The most distinctive feature of this site is a pair of histidines on one strand, part of the histidine triad that gives the HIT family its name. The target was a HIT family protein from Streptococcus pneumoniae, and the sequence used may be only one domain of it. The binder was a nanobody, a single antibody domain that reaches its target mainly through three loops, CDR1 to CDR3. Every structure here, and every rise, fall or lack of change, was a computer estimate, not a laboratory measurement.

Target sequence: MNDTNKNQYFVYEFDTSFVEMSYSQFFEGYCILFSKEPYPSLSDMPMEFRKEFLMEMSILGDAMLEVLNAYRINYDILGNSTPVLHAHLFPRYMWKRKREEKL

Starting nanobody: DVQLVESGGGLVQPGGSLRLSCAASGDILRPLIVGWYRQAPGKQRELVATIVGDRRKIYADSVKGRFTISRDNAKNTVYLQMNSLRPEDTAVYYCNALFLGDDPEEVDYWGQGTLVTVSS

Co-folded model of the target and the binder:
Amino acid sequence: MNDTNKNQYFVYEFDTSFVEMSYSQFFEGYCILFSKEPYPSLSDMPMEFRKEFLMEMSILGDAMLEVLNAYRINYDILGNSTPVLHAHLFPRYMWKRKREEKL
Amino acid sequence: DVQLVESGGGLVQPGGSLRLSCAASGDILRPLIVGWYRQAPGKQRELVATIVGDRRKIYADSVKGRFTISRDNAKNTVYLQMNSLRPEDTAVYYCNALFLGDDPEEVDYWGQGTLVTVSS
Repeated sequence: MNDTNKNQYFVYEFDTSFVEMSYSQFFEGYCILFSKEPYPSLSDMPMEFRKEFLMEMSILGDAMLEVLNAYRINYDILGNSTPVLHAHLFPRYMWKRKREEKL
Repeated sequence: DVQLVESGGGLVQPGGSLRLSCAASGDILRPLIVGWYRQAPGKQRELVATIVGDRRKIYADSVKGRFTISRDNAKNTVYLQMNSLRPEDTAVYYCNALFLGDDPEEVDYWGQGTLVTVSS
């Protein structure tokens, strides 16, 4: 355990989910959206909970685009082992893309 | 790799208390989710308590108010304090930790389990 394990969090809470952000990640501005109820997958969520969770995820993505000056959010729902569904939201930045400019 | 070792299980009378420990060894990875599961004979493994992200805690309804999950980052250890134990809490208790890598792929680790028996 060392200083690289310290995290600064922005914590926000939606009706069906909550958000954490870490500045020590591979992607600047990366957020994790956790389900408040322990469902192992989207397909296991009751439909009304699922709709709200997915809407909250998209709202978070929109807020991240506005705040972080990112051109796109990548949404990753992974995980096969834990019964707490979560989504990774990775901002993508133009300054991280190689471009050739022709004059 | 990470190895998880549970300890603290045993025989206890109804109403008693136990504290389970899950110590991580090997390379240090910060988990996204870490927690406790249990499996009783003839039943499926079920979530008991989990720490999600930095400090958010989720409990199964059957243990709320009786069990408390906690973490000591300096010792790389997760605890489950089990109070007011009931015969239906009898199970093998497992620790699980979930990690995220550089090229996003999730990897999880399970401990070997520790038996808790609640009986008079």

Residues were numbered sequentially along each chain, not by an antibody scheme. The target's histidines were H86 and H88, with greasy F34 and F90 on nearby strands. Binder E106 (CDR3) hydrogen-bonded to both histidines. Around it, L100 (CDR3) packed on Y30, H88 and F90, I33 (CDR1) on F34, T82 and H86, and I58 (CDR2) on P38 and V84. At one edge, R56 (CDR2) formed a salt bridge with E13. This design was the first incumbent.

The first variant carried one CDR3 substitution, D102H. Predicted affinity held level, and the incumbent stayed. D102 had packed on the target's F26, while H102 kept no steady contact. That contact probably contributed little.

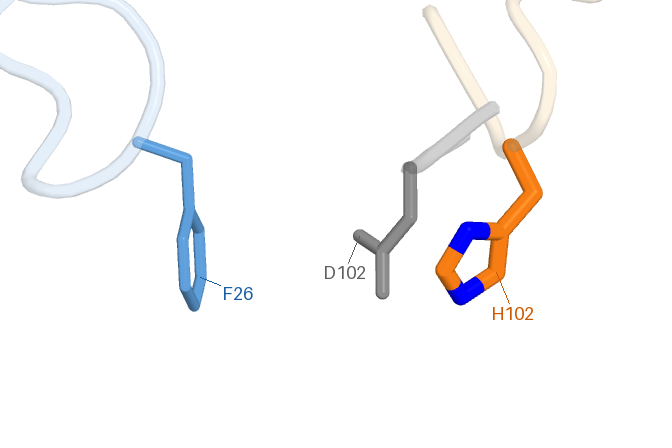
Close-up of D102H beside target residue F26, with the old side chain in gray, the new one in orange and the target in blue. Each close-up shows one of several predicted models, with close polar atoms joined by dashes; the text goes by what most predictions agree on, which may be fewer bonds.

The next variant made the CDR1 substitution L32Q. Predicted affinity fell, so L32 was kept. The leucine had only lightly touched Y30, I32, F34 and H88, and the glutamine's placement could not be modelled with confidence. A likely reason is that a polar side chain suits this largely greasy patch poorly.

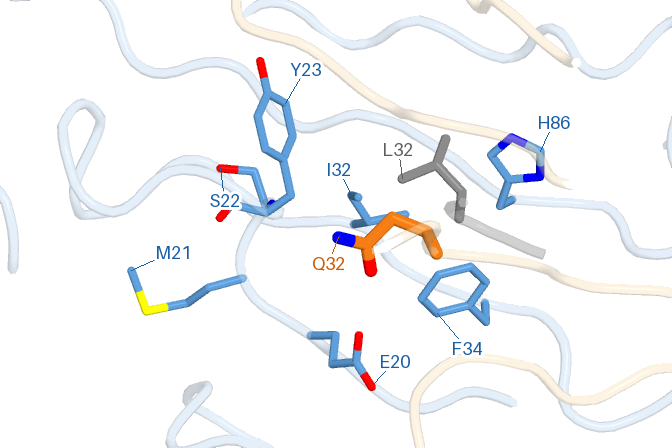
Close-up of L32Q near target residues Y23, I32, F34 and H86.

Two substitutions then came together: L32I in CDR1 and D54I in CDR2. Predicted affinity rose, and the pair became the incumbent. I32 packed on the target's I32 and F34. D54 had packed on Y9, and I54 packed on both Y9 and E20, while the binder's backbone kept its hydrogen bond to E20. Added nonpolar contact may have helped, but the two contributions cannot be separated.

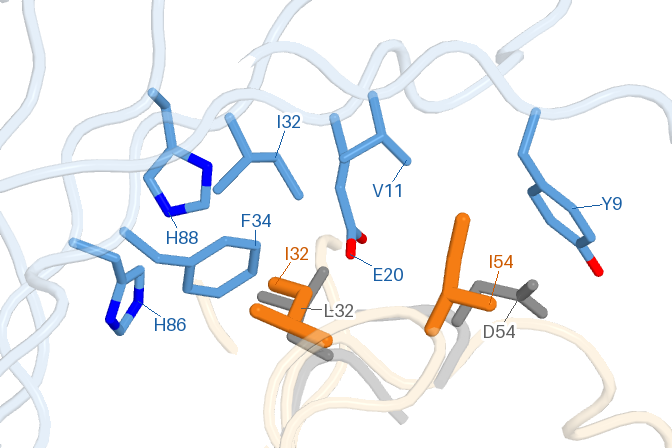
Close-up of L32I and D54I near target residues Y9, E20, I32 and F34.

A triple variant followed: R56N and I58V in CDR2, with D108L in CDR3. Predicted affinity fell sharply, and all three were dropped. In the incumbent, R56 paired with E13, I58 packed on P38 and V84, and D108 hydrogen-bonded to S81. None of the replacements had a reliable modelled position. Losing the charge pairing with E13 may have hurt, but no single substitution can be blamed.

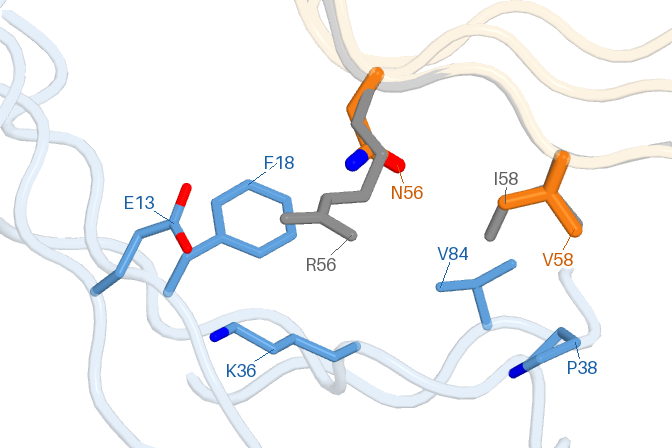
Close-up of R56N and I58V, laid onto the earlier design's pose, near target residues E13, F18, K36, P38 and V84.

Position 58 returned alone with I58F. Predicted affinity rose, and F58 was carried forward. The isoleucine had packed on P38 and V84; the phenylalanine covered those two and also K36 and E37, although Y37 of the binder lost its packing on P83. The larger aromatic surface probably accounts for the gain.

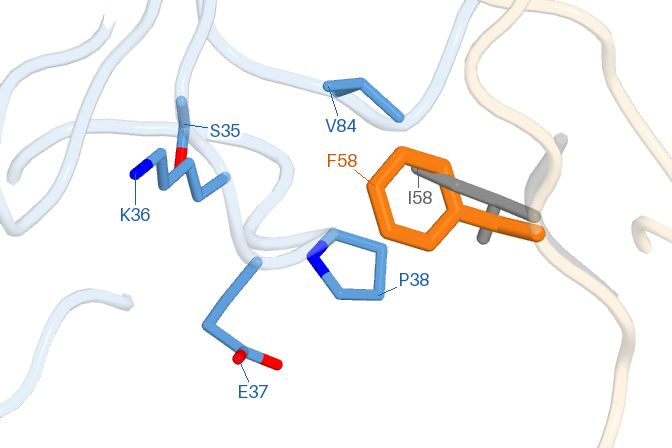
Close-up of I58F near target residues K36, E37, P38 and V84.

The following variant paired two CDR1 substitutions, R30N and I33S. Predicted affinity was unchanged, so neither was kept. R30 had packed on Y23, whereas N30 packed on and hydrogen-bonded to Y9. S33 exchanged the isoleucine's packing on F34 for a hydrogen bond to T82. The polar gains may simply have offset the lost packing.

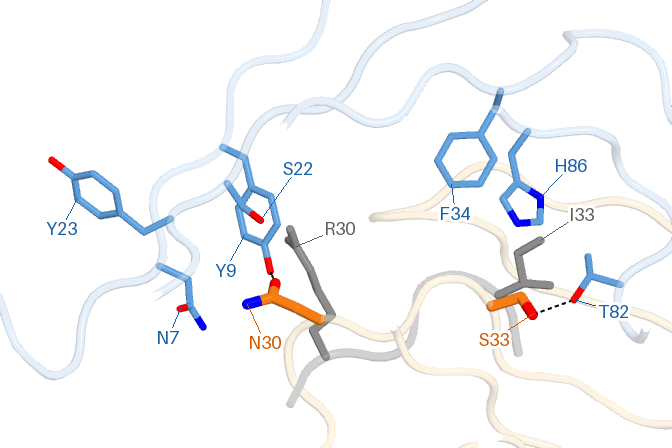
Close-up of R30N and I33S near target residues Y9, Y23, F34 and T82.

D102R tested the F26 contact again, this time with a long, positively charged side chain. Predicted affinity did not move, and D102 remained. Both the aspartate and the arginine packed on F26, so the similar contact fits the similar result.

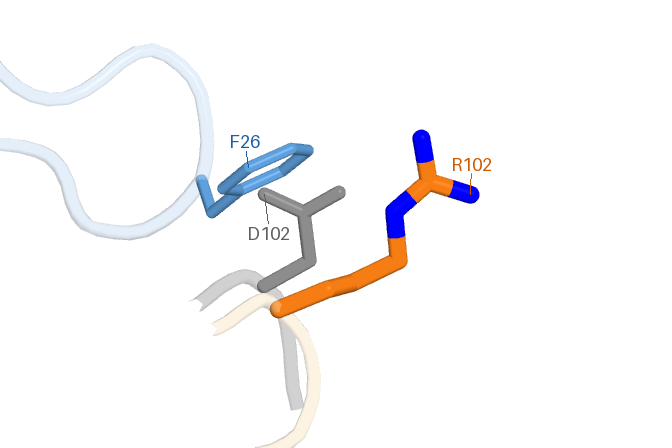
Close-up of D102R beside target residue F26.

In E106I, the CDR3 glutamate facing the histidines became isoleucine. Predicted affinity dropped steeply, and E106 stayed. It had hydrogen-bonded to H86 and H88 and packed on L78 and H88; the isoleucine had no dependable modelled placement. The likeliest reason is that a nonpolar side chain cannot replace those hydrogen bonds.

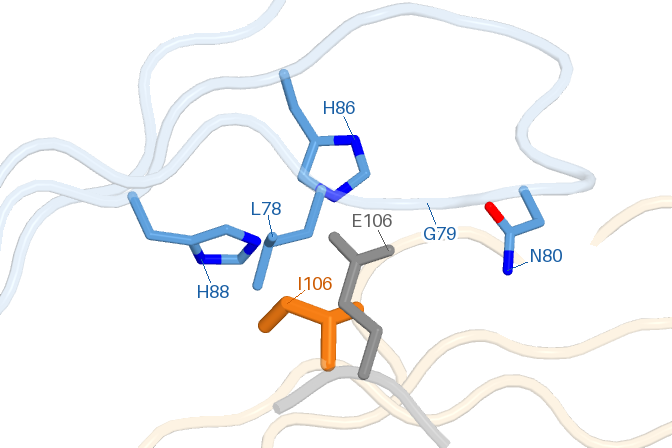
Close-up of E106I near target residues L78, H86 and H88.

Next came P104G, also in CDR3. Predicted affinity rose, and G104 joined the incumbent. The proline had packed on F27 and F90, while the glycine made only slight contact with F27, D76, L78 and F90. R30 also lost its packing on Y23. The listed contacts do not explain this gain; glycine's greater backbone freedom is one possibility.

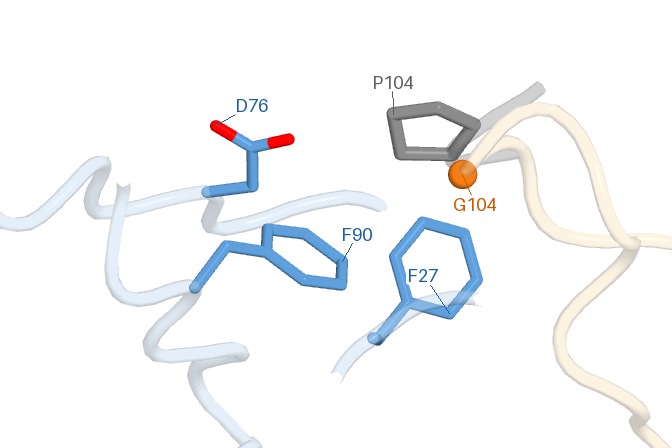
Close-up of P104G near target residues F27, D76 and F90.

Two more CDR3 substitutions were then combined, L100D and D102G. Predicted affinity fell, and both were rejected. L100 had packed on F27, Y30, H88 and F90; D100 kept only Y30, with an added hydrogen bond. G102 lost steady contact with F26. Placing a charge among aromatic residues was probably unfavorable, though the variant does not isolate it.

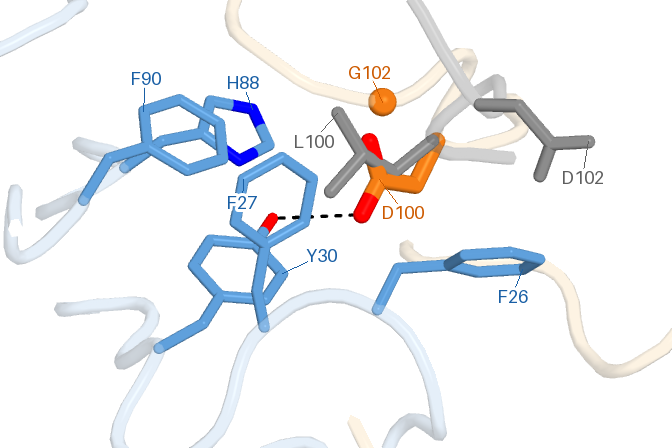
Close-up of L100D and D102G near target residues F26, F27, Y30, H88 and F90.

The next pair was R30K in CDR1 and F58G in CDR2. Predicted affinity fell, and the incumbent stood. K30 still packed on Y9 and hydrogen-bonded to it, in place of R30's hydrogen bond to the backbone of N7. G58 lost all of F58's packing on K36, E37, P38 and V84. That loss is the more visible change, and may be the cause.

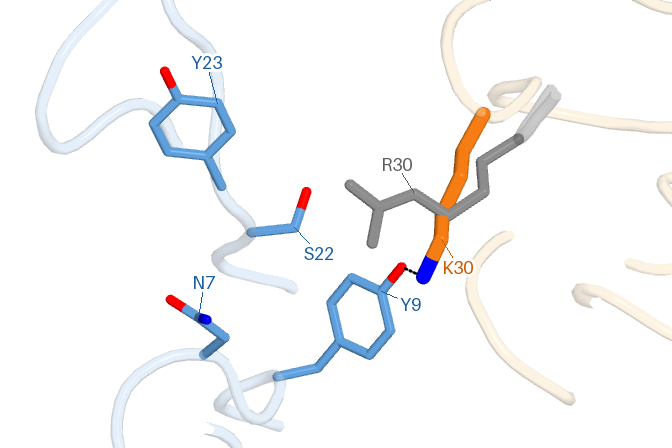
Close-up of R30K near target residues N7, Y9, S22 and Y23.

D103Y placed an aromatic ring in CDR3. Predicted affinity stayed flat, and D103 was retained. Both side chains made only glancing contact with F27, so the tyrosine's extra size apparently found little to pack against.

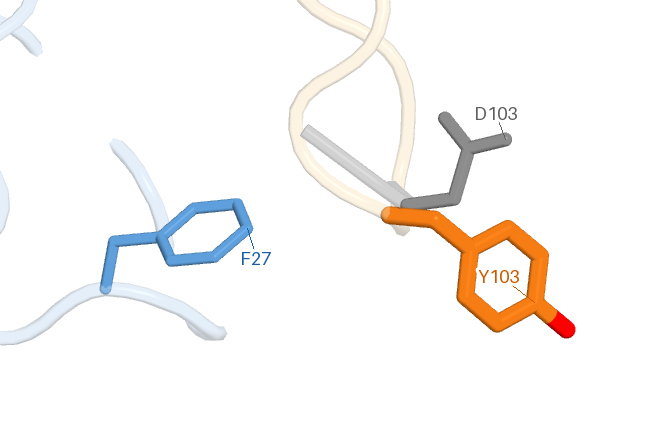
Close-up of D103Y beside target residue F27.

The next variant combined L29S and I33S in CDR1 with D102R in CDR3. Predicted affinity rose, and all three were carried forward. Position 29 had no steady contact before or after. S33 gave up packing on P83 but packed on T82 and hydrogen-bonded to it, and R102 kept the F26 contact. Y37 gained packing on P83 and a hydrogen bond to the backbone of S81. These polar contacts may have helped, but the credit cannot be divided.

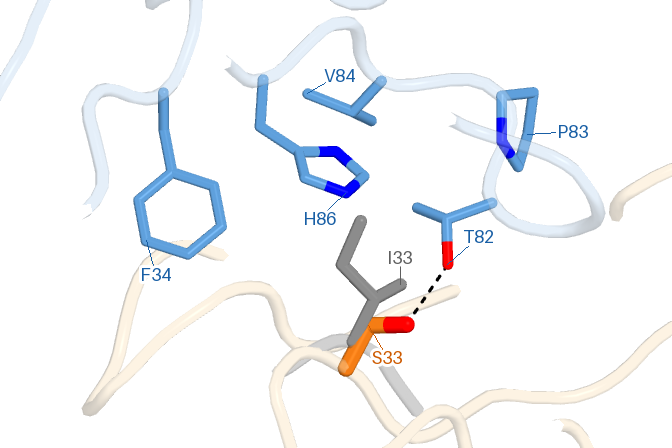
Close-up of I33S near target residues F34, T82, P83 and H86.

L98N changed a CDR3 leucine that lightly touched S81, T82 and H86. Predicted affinity was the same, so L98 stayed. N98 gained a hydrogen bond to T82, but elsewhere Y37 lost its packing on P83 and F58 its packing on E37. Those shifts may have cancelled out.

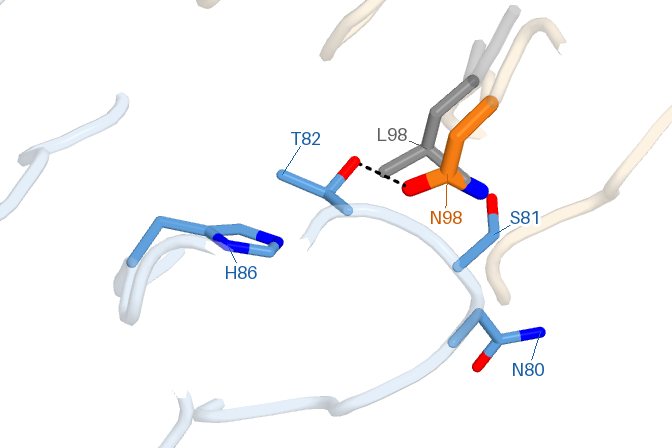
Close-up of L98N near target residues S81, T82 and H86.

R30N then came with I54R. Predicted affinity showed no real change, and the incumbent held. N30 kept R30's packing on Y9 and added a hydrogen bond to it. R54 packed on Y9 and E20 just as I54 had, and the backbone hydrogen bond to E20 remained. The largely preserved contacts fit the level result.

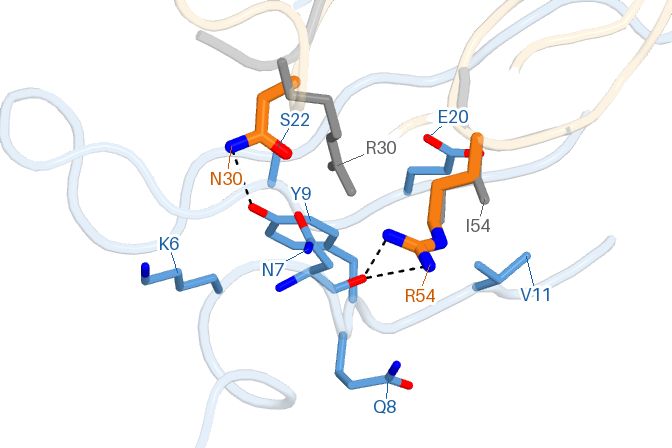
Close-up of R30N and I54R near target residues N7, Y9 and E20.

The last variant joined R30F and S33Q in CDR1 with I54S in CDR2. Predicted affinity fell, and none was kept. F30 lost Y9 and only brushed Q8 and S22. Q33 still hydrogen-bonded to T82, but packed on P83 instead. S54 hydrogen-bonded to E20 but lost its packing there and on Y9. R56 also lost its salt bridge with E13. Weaker packing and the missing charge pair may both have contributed.

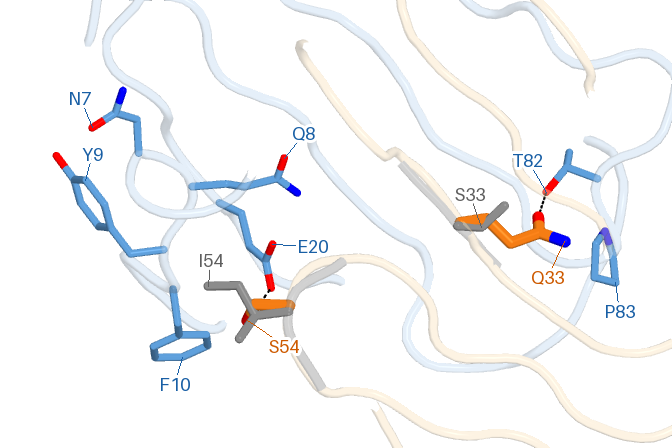
Close-up of S33Q and I54S near target residues Y9, E20, T82 and P83.

The best design overall was therefore the incumbent carrying L29S, L32I, I33S, D54I, I58F, D102R and P104G. Its predicted affinity was far above the starting nanobody's, with moderate confidence in the modelled interface.

Final nanobody: DVQLVESGGGLVQPGGSLRLSCAASGDISRPISVGWYRQAPGKQRELVATIVGIRRKFYADSVKGRFTISRDNAKNTVYLQMNSLRPEDTAVYYCNALFLGRDGEEVDYWGQGTLVTVSS

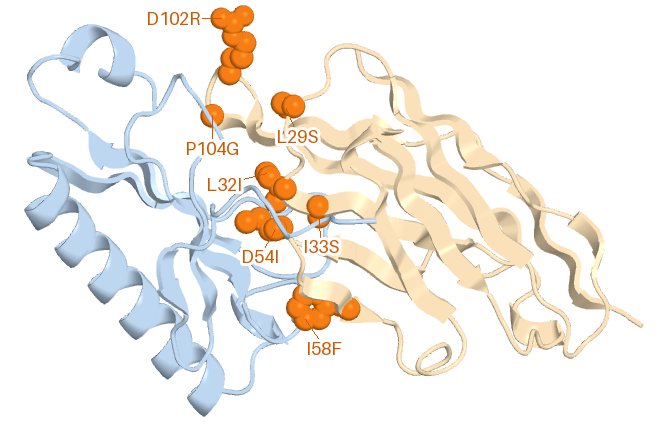
The whole final complex, with the target in pale blue, the binder in pale orange and the changed side chains as orange spheres.

For this target, the predictions favor keeping an acid at 106 to hydrogen-bond with H86 and H88; replacing it with isoleucine was strongly unfavorable. They also favor a large aromatic at 58, against K36, E37, P38 and V84. Position 32 appears to want a nonpolar side chain, since glutamine lost ground. L100 probably belongs among Y30, H88 and F90, although aspartate there was tested only alongside D102G.

Other lessons are looser. At 54, isoleucine arrived in a favorable pair and arginine was tolerated, so reach over Y9 and E20 may matter more than greasiness. Serine at 33 can hydrogen-bond to T82, but was neutral in one combination and part of a gain in another. Glycine at 104 was favored for reasons the contacts do not show. Positions 98, 102 and 103 accepted single changes with little effect. R56, facing E13, and D108, facing S81, are sensible to keep, though they were replaced only together. Above all, the predictions advise against removing the acid facing the histidines, or putting polar groups into the greasy patch around F34.